Student: The target is small ribosomal subunit protein bS6 from Phytoplasma, perhaps only one domain of it. The binder is a nanobody, and both chains are numbered sequentially as shown.
Target sequence: MRKYEIMYILSPVLNEKQIDTVNKNINSIFEKEGQILEYQKAELKELDYPIKKFNQGFYNSLLVQANNDMVKEFNRVMNITEEVIRYIILKVEDK
Starting nanobody: QVQLVESGGGLVQAGGSLRLSCAASGFTSSINSMGWYRQAPGKEREFVAAINLEFGVTYYADSVKGRFTISRDNAKNTVYLQMNSLKPEDTAVYYCAVGRSLLIRRESQVDYWGQGTQVTVSS

Modelled complex:
């Protein structure tokens, strides 16, 4: 297993319950056989340029312990989740 | 070779403004965040502001929020720190910071440092 940094932005039109539902679904990818090491709950932030015509979004970040299959599932889920307006996942490299 | 060149430091009266810039070169597509730290005499280096290059999301230390604004050019090579309403306690050496991590709120997340530029705010 390897550490990954994850950042994703949710549509600013979501309410708290919708955000919680999406975040639980995303977190479940890592909770069964992986580990969530750090989690920063959604925070509404301005974007320095519009994404899908939005100037704001709910910013979320995770640090996870995951294998390749979990990363593939995460990418699949993110690409089909309409509420996610942008995301990135990066492998953490030791110095 | 990675190089970071800060500019824009100087002496300014309290209430004044300065604009710092940091030009980055020698990077490939591996950097993901840029920002600024500062170190006052006799103190630890502290986080000031950062921007994530993929999303343009900005973060600030509480002590500068509302007074300082971080921005970048579209080429993602240069970041700016607009410092308004400067106070004597803002006096420090300001360091450009660059990371491969998505966040650089902690020094352990910073991969490259500039040489620093002095900002002095007189009362």
């Amino acid at each position: 297993m390897r550490k990954y940094e994850i950042m994703y932005i949710l549509s600013p039109v979501l309410n708290e319950k919708q955000i919680d539902t999406v975040n639980k679904n995303i977190n479940s990818i890592f909770e069964k056989e992986g580990q969530i090491l750090e989690y920063q709950k959604a925070e509404l932030k301005e974007l320095d340029y519009p994404i899908k015509k939005f100037n704001q979004g709910f910013y979320n970040s995770l640090l996870v312990q995951a294998n390749n299959d979990m990363v593939k599932e995460f990418n699949r889920v993110m690409n089909i989740t309409e509420e996610v307006i942008r995301y990135i996942i990066l492998k953490v490299e030791d110095k | 070779q990675v190089q970071l060149v800060e500019s824009g430091g100087g002496l300014v009266q309290a209430g004044g403004s300065l604009r710092l810039s940091c030009a980055a070169s020698g990077f490939t597509s591996s950097i993901n965040s840029m920002g600024w730290y500062r170190q006052a005499p006799g103190k630890e280096r502290e986080f000031v502001a950062a921007i994530n290059l993929e999303f343009g999301v900005t973060y600030y230390a509480d002590s500068v929020k509302g007074r300082f604004t971080i921005s970048r050019d579209n080429a993602k090579n240069t970041v700016y720190l607009q410092m308004n309403s400067l106070k004597p306690e803002d006096t420090a050496v300001y360091y450009c910071a660059v990371g491969r991590s998505l966040l650089i709120r902690r020094e352990s997340q910073v991969d490259y440092w500039g040489q620093g530029t002095q900002v002095t705010v007189s009362s």
What site does it sit on?

Tutor: Mostly a greasy strand surface on the target: Met7, Ile9, Tyr87, Ile88 and Leu90. Around it lie charged residues: Glu5, Lys45, Asp48, Arg86 and Lys95. In the starting pose, the binder's CDR2 places Phe55 on the greasy patch, and its CDR3 adds Leu102 there, plus a salt bridge from Asp111 to the target's Lys95. Nothing here was measured in a laboratory; structures and binding effects alike are computational predictions.

Student: The first candidate is Y59S + S101D. In the template, the binder's Tyr59 (CDR2) lightly touches the target's Lys45, and Ser101 (CDR3) grazes Glu5. If the binder carried both, would its predicted binding get stronger?

Tutor: No, it is predicted to weaken, so the template stays. The modelled pose is too uncertain to read new contacts. One possible reason is that Asp101 puts a negative charge near the target's Glu5, also negative.

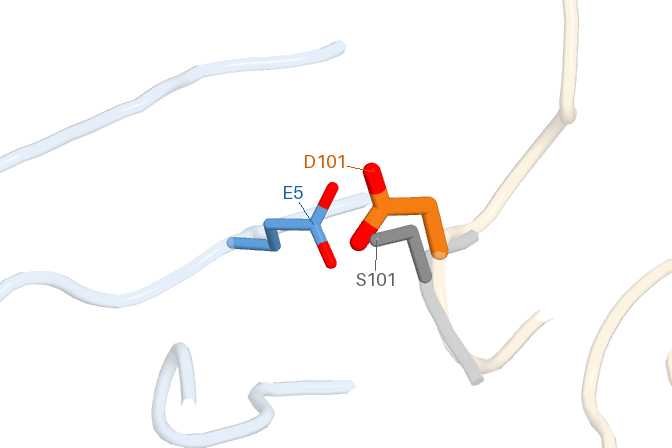
S101D laid onto the earlier design's pose, with the old side chain gray, the new one orange and the target's Glu5 blue. These views use one predicted model apiece and draw its polar contacts as dashes; the text counts only contacts that most of the models share.

Student: Next, E54R + L103D. The binder's Glu54 (CDR2) rests on the target's Ile88, and Leu103 (CDR3) on Met7. Is binding gained or reduced?

Tutor: Gained, by prediction, and this becomes the template. Arg54 still rests on Ile88, while Asp103 only grazes the target's Glu5 and Gln40. The binder's Ser101 now hydrogen-bonds to Glu5, which may help. The two mutations came together, so neither can be credited alone.

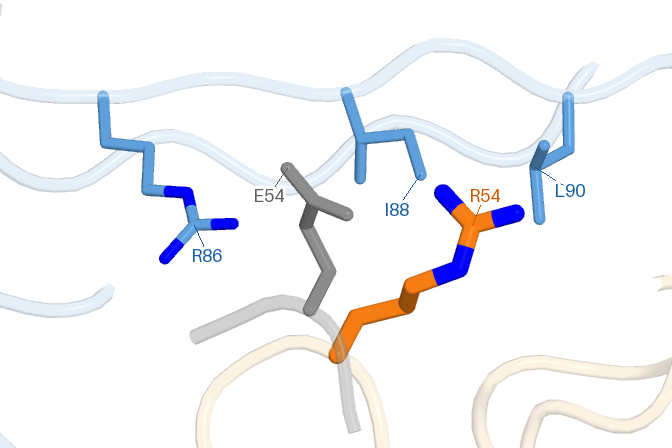
E54R beside the target's Arg86, Ile88 and Leu90.

Student: Evaluate the effect of F55M + G56A, both in CDR2. The binder's Phe55 covers the target's Met7, Ile9, Tyr59, Arg86, Tyr87 and Ile88; Gly56 just meets Asp48.

Tutor: Predicted affinity increases, and the template changes again. Met55 keeps most of that greasy contact, and its backbone hydrogen-bonds to the target's Tyr59. Ala56 lies against Asp48 and Tyr49, with backbone hydrogen bonds to Asp48 and Tyr59. Those bonds may outweigh a lost salt bridge between the binder's Arg72 and Asp48, though the pair can't be separated.

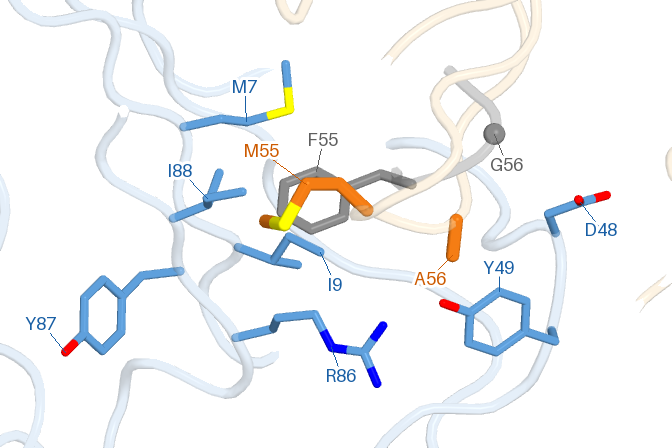
F55M and G56A beside the target's Met7, Ile9, Asp48, Tyr49, Arg86, Tyr87 and Ile88.

Student: Now R54I alone. The binder's Arg54 sits against the target's Ile88. Does this variant show enhanced affinity over the template?

Tutor: No, diminished, according to the prediction; the template is kept. Ile54 still meets Ile88, and its backbone even hydrogen-bonds to the target's Arg86. The contacts don't explain the loss.

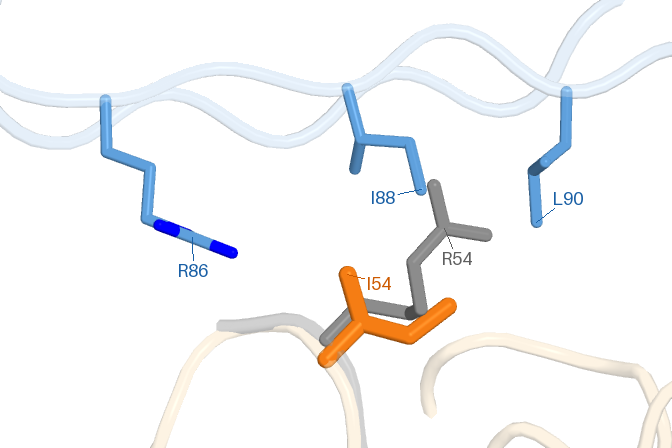
R54I beside the target's Arg86, Ile88 and Leu90.

Student: Suppose N32K + R54P + R100D + D103Y were present. The binder's Asn32 (CDR1) brushes the target's Leu90, Arg54 rests on Ile88, Arg100 (CDR3) skims Leu90, Glu93, Asp94 and Lys95, and Asp103 grazes Glu5. Would this be a poorer binder?

Tutor: Yes, a much poorer one, as modelled, and it is set aside. No reliable pose shows the new contacts. Asp100 would swap a positive charge for a negative one near the target's acidic Glu93 and Asp94, which may contribute; four mutations at once leave the blame open.

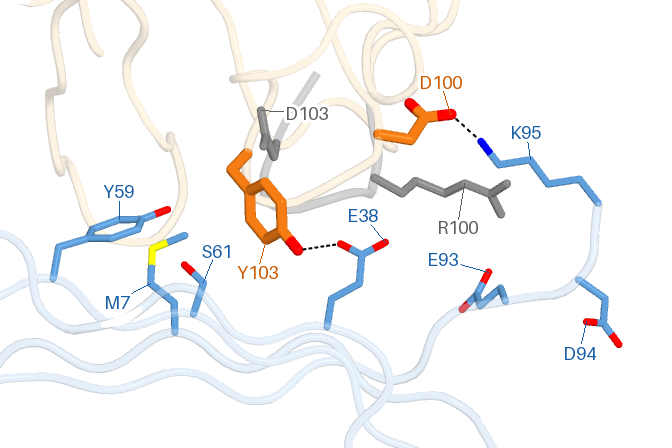
D103Y and R100D beside the target's Met7, Glu38, Tyr59, Ser61, Glu93, Asp94 and Lys95.

Student: If the binder carried A56R + R100N, would its predicted binding get stronger? Ala56 has those contacts with the target's Asp48, Tyr49 and Tyr59, and Arg100 its light touches near Glu93 and Asp94.

Tutor: No, weaker binding is expected, and the template holds. Arg56 keeps its contacts with Asp48 and Tyr49 but comes close to the target's Arg86, where like charges probably repel. Backbone hydrogen bonds to Tyr59 from positions 55 and 56 disappear. Asn100 merely grazes Glu5.

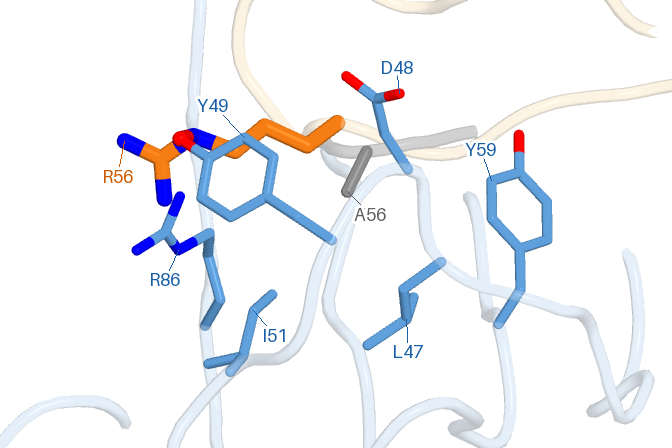
A56R beside the target's Leu47, Asp48, Tyr49, Ile51, Tyr59 and Arg86.

Student: And A56H + S101T, again replacing Ala56, and also the Ser101 that hydrogen-bonds to the target's Glu5: is binding gained or reduced?

Tutor: Reduced, in the prediction, so nothing carries forward. His56 keeps the Asp48 backbone bond and adds a hydrogen bond to the target's Tyr49, but loses the one to Tyr59. Thr101 only brushes Glu5. The lost hydrogen bonds may outweigh the new one.

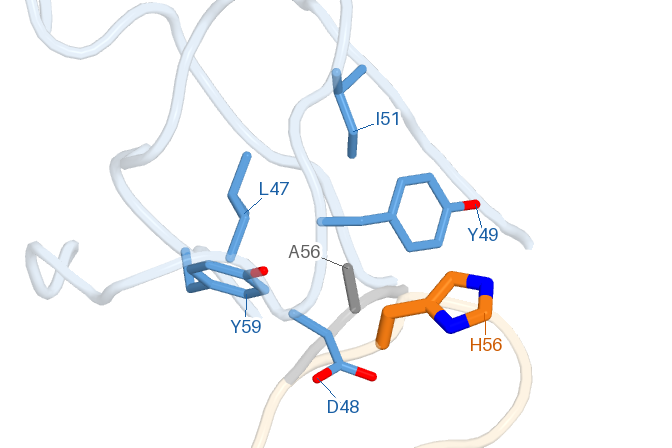
A56H beside the target's Leu47, Asp48, Tyr49, Ile51 and Tyr59.

Student: Evaluate R54L, a single mutation of the binder's Arg54, which rests on the target's Ile88.

Tutor: Computed affinity decreases sharply, and the template stands. Leu54 still meets Ile88, but Met55 and Ala56 both lose their backbone hydrogen bonds to the target's Tyr59. That may be part of the cost, although the contacts don't show why Leu brings it about.

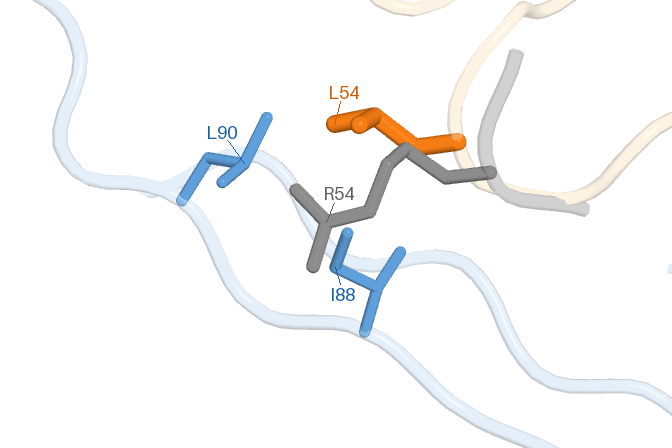
R54L beside the target's Ile88 and Leu90.

Student: Does A56G + V57I show enhanced affinity over the template? Ala56 is bonded to the target's Asp48 and Tyr59, and its CDR2 neighbour Val57 lies against Lys45 and Tyr59.

Tutor: No, it is predicted to be diminished, and the template is unchanged. Ile57 gains contact with the target's Ile9, but Gly56 only grazes Asp48, and the backbone bonds to Tyr59 are gone. The extra greasy contact apparently doesn't make up for that.

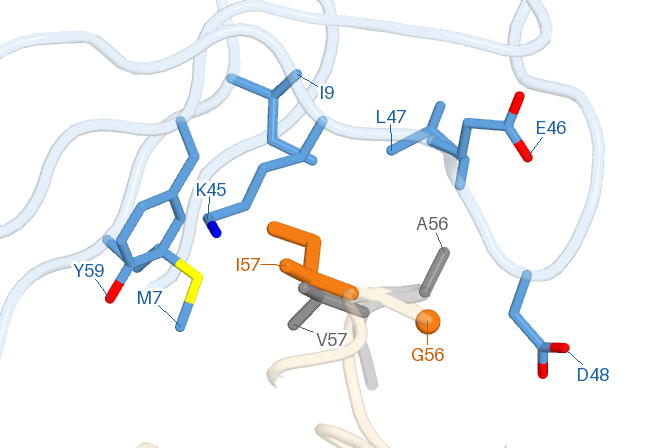
V57I and A56G beside the target's Met7, Ile9, Lys45, Glu46, Leu47, Asp48 and Tyr59.

Student: Suppose N32L + R100H were present, where the binder's Asn32 brushes the target's Leu90 and Arg100 skims the Glu93 to Lys95 stretch. Would it become a poorer binder?

Tutor: Yes, far poorer by prediction, so it goes no further. The pose can't be trusted for contacts. His is less reliably positive than Arg beside the target's acidic Glu93 and Asp94, which might matter, but Leu32 could be equally responsible.

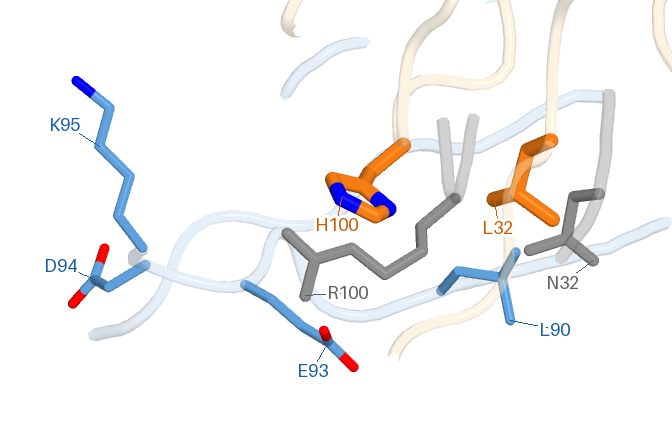
R100H and N32L beside the target's Leu90, Glu93, Asp94 and Lys95.

Student: L53S is another single mutation. The binder's Leu53, in CDR2, has no lasting contact with the target. Would predicted binding get stronger?

Tutor: Yes, much stronger in the prediction, and this is the new template. The backbone of Ser53 hydrogen-bonds to the target's Tyr49, Val57 gains a backbone hydrogen bond to Asp48, and Leu102 reaches Ile6. A greasy Leu with nothing to cover was probably a poor fit, and small, polar Ser suits the spot better.

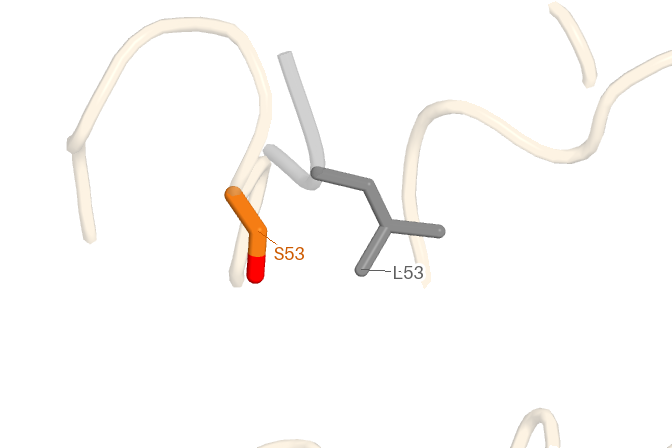
L53S, with no target residue close enough to be drawn.

Student: Is binding gained or reduced with R54I + Y59D + R106D + D111E? In the template, the binder's Arg54 meets the target's Ile88 and its backbone bonds to Arg86; Tyr59 lies on Lys45; Arg106 (CDR3) forms a salt bridge with Glu38; Asp111 now has no steady contact.

Tutor: Reduced, and heavily, as computed; the template remains. No dependable pose emerges. Asp106 would set a negative charge opposite the target's Glu38, a likely problem, but the four effects can't be untangled.

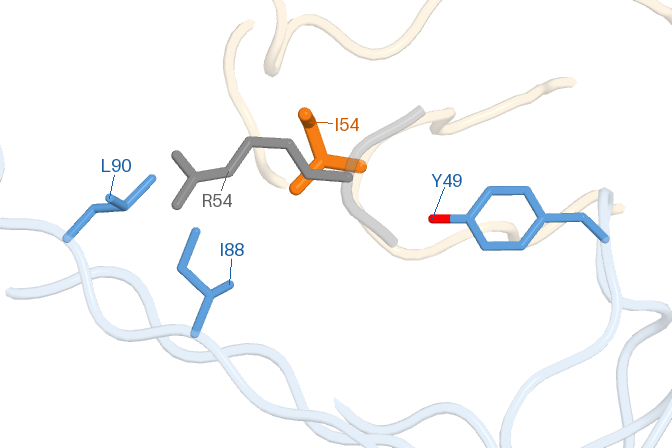
R54I beside the target's Tyr49, Ile88 and Leu90.

Student: Evaluate R54Y + M55F + A56G + V57I, four neighbours in CDR2. Arg54 and Met55 cover the target's greasy patch, while Ala56 and Val57 bond to Asp48 through their backbones.

Tutor: Predicted affinity falls a long way, so the template is retained. Tyr54 still meets Ile88, and Phe55 covers the patch, including Tyr59. Yet Gly56 only grazes Asp48, and backbone hydrogen bonds from positions 53 to 57 are lost. Those losses probably matter more than the added aromatic surface.

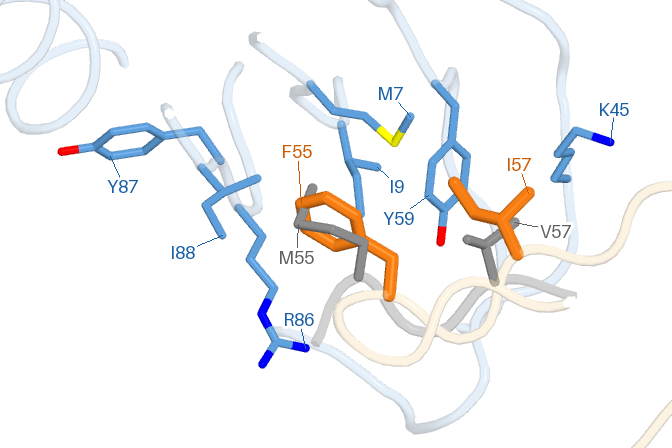
M55F and V57I beside the target's Met7, Ile9, Lys45, Tyr59, Arg86, Tyr87 and Ile88.

Student: Then D103E + R105G, both in CDR3. The binder's Asp103 grazes the target's Glu5, and Arg105 hydrogen-bonds to Gln40. Is affinity enhanced over the template?

Tutor: No, it is strongly diminished in the prediction, and the template stays put. The new contacts can't be read with confidence. Gly105 has no side chain to replace Arg's, which may cost the Gln40 contact; the share due to Glu103 is unknown.

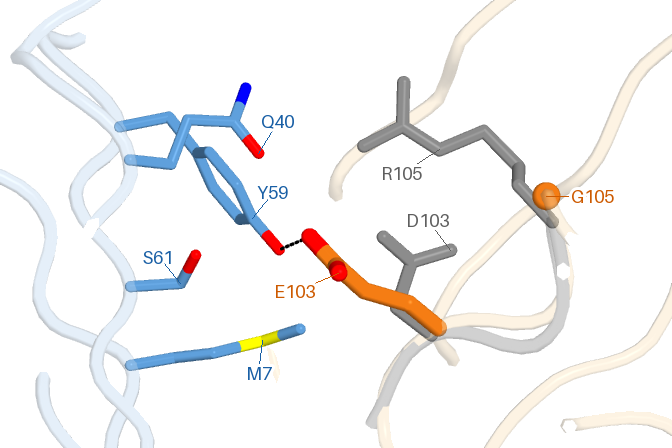
D103E and R105G beside the target's Met7, Gln40, Tyr59 and Ser61.

Student: Suppose V57I + T58K were present. The binder's Val57 lies on the target's Lys45 and Tyr59 and bonds to Asp48; Thr58, also CDR2, lightly touches Lys45 and Asp48. A poorer binder?

Tutor: Yes, poorer, by prediction, and it is not adopted. Lys58 does form a salt bridge with Asp48, as opposite charges should. But Val57's backbone bond to Asp48 and Leu102's contact with Ile6 vanish, and these losses may cancel the gain.

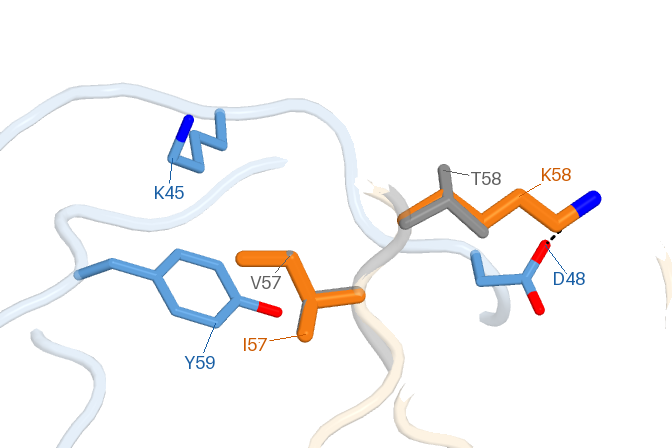
V57I and T58K beside the target's Lys45, Asp48 and Tyr59.

Student: If the binder carried R54V + T58G + R106P + S108R, would its predicted binding improve? Arg54 touches the target's Ile88, Thr58 grazes Asp48, Arg106 pairs with Glu38, and Ser108 (CDR3) has no steady contact.

Tutor: No, much weaker binding is predicted, and the template survives. Val54 keeps the backbone bond to Arg86 but loses Ile88, perhaps because it is shorter. Gly58 touches as lightly as Thr did, Pro106 drops the salt bridge, and Arg108 only brushes Glu38.

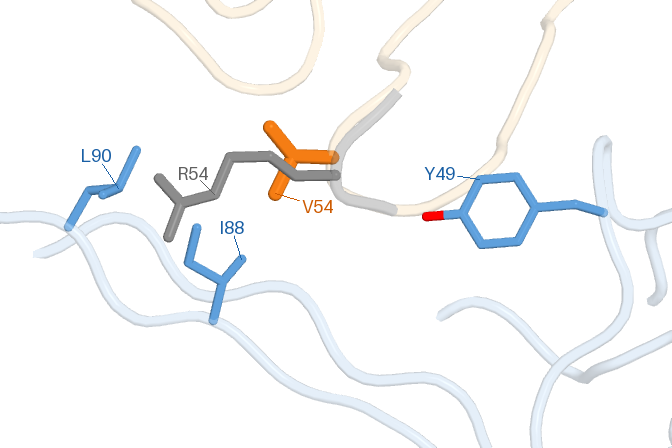
R54V beside the target's Tyr49, Ile88 and Leu90.

Student: Is binding gained or reduced with I31D + N32Y + L102I + S108L? In the binder, Ile31 (CDR1) and Ser108 have no steady contact, Asn32 brushes the target's Leu90, and Leu102 covers Glu5, Ile6, Met7, Ile88 and Leu90.

Tutor: Gained, by prediction, and the template moves on. Asp31 touches Ile88, Ile102 keeps all of Leu102's contacts, and Leu108's backbone hydrogen-bonds to the target's Lys95. Tyr32 has no steady contact. Arg54's side chain now bonds to the backbone of Tyr87, despite sitting near Arg86. The Arg106 salt bridge is lost. Which mutation helps can't be told.

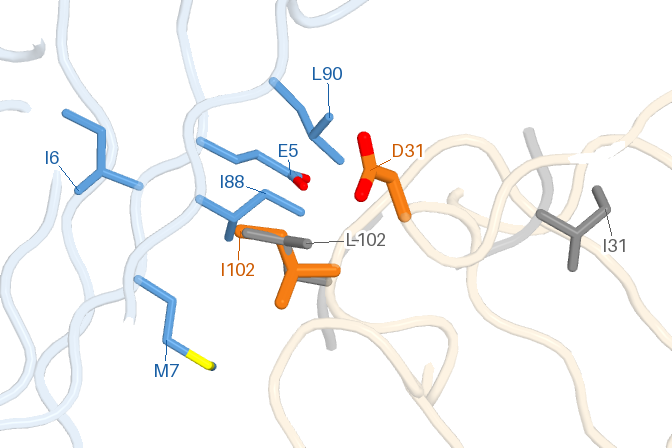
L102I and I31D beside the target's Glu5, Ile6, Met7, Ile88 and Leu90.

Student: So which design ends up best?

Tutor: That last one, predicted to bind far better than the starting nanobody.
Best design: QVQLVESGGGLVQAGGSLRLSCAASGFTSSDYSMGWYRQAPGKEREFVAAINSRMAVTYYADSVKGRFTISRDNAKNTVYLQMNSLKPEDTAVYYCAVGRSIDIRRELQVDYWGQGTQVTVSS

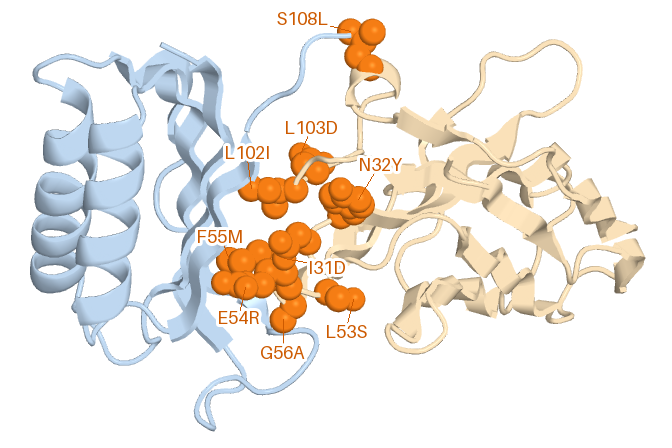
The whole complex, target pale blue and binder pale orange, with side chains that differ from the start as orange spheres.

Student: What does this target want from a binder?

Tutor: The predictions favor a greasy core with well-placed polar contacts around it. At binder position 55, Met covers the target's Met7, Ile9 and Ile88; at 102, Leu or Ile does similar work. Position 54 favors Arg: Ile and Leu each did worse alone, so contact with Ile88 is not enough. Position 53 favors small, polar Ser over Leu, the clearest single gain.

At 56, Ala looks better than Gly, Arg or His, and at 57 Val looks better than Ile, though those swaps always came with others. Ser101 is worth keeping for its bond to the target's Glu5, and Asp111 for its salt bridge to Lys95, with the same doubt.

What to avoid is adding bulk or charge in CDR2 at the expense of its backbone hydrogen bonds to Asp48, Tyr49 and Tyr59. Even a new salt bridge at position 58 came with a predicted loss. Replacing Arg100 also looks risky, since every candidate that did so fell behind, but never on its own.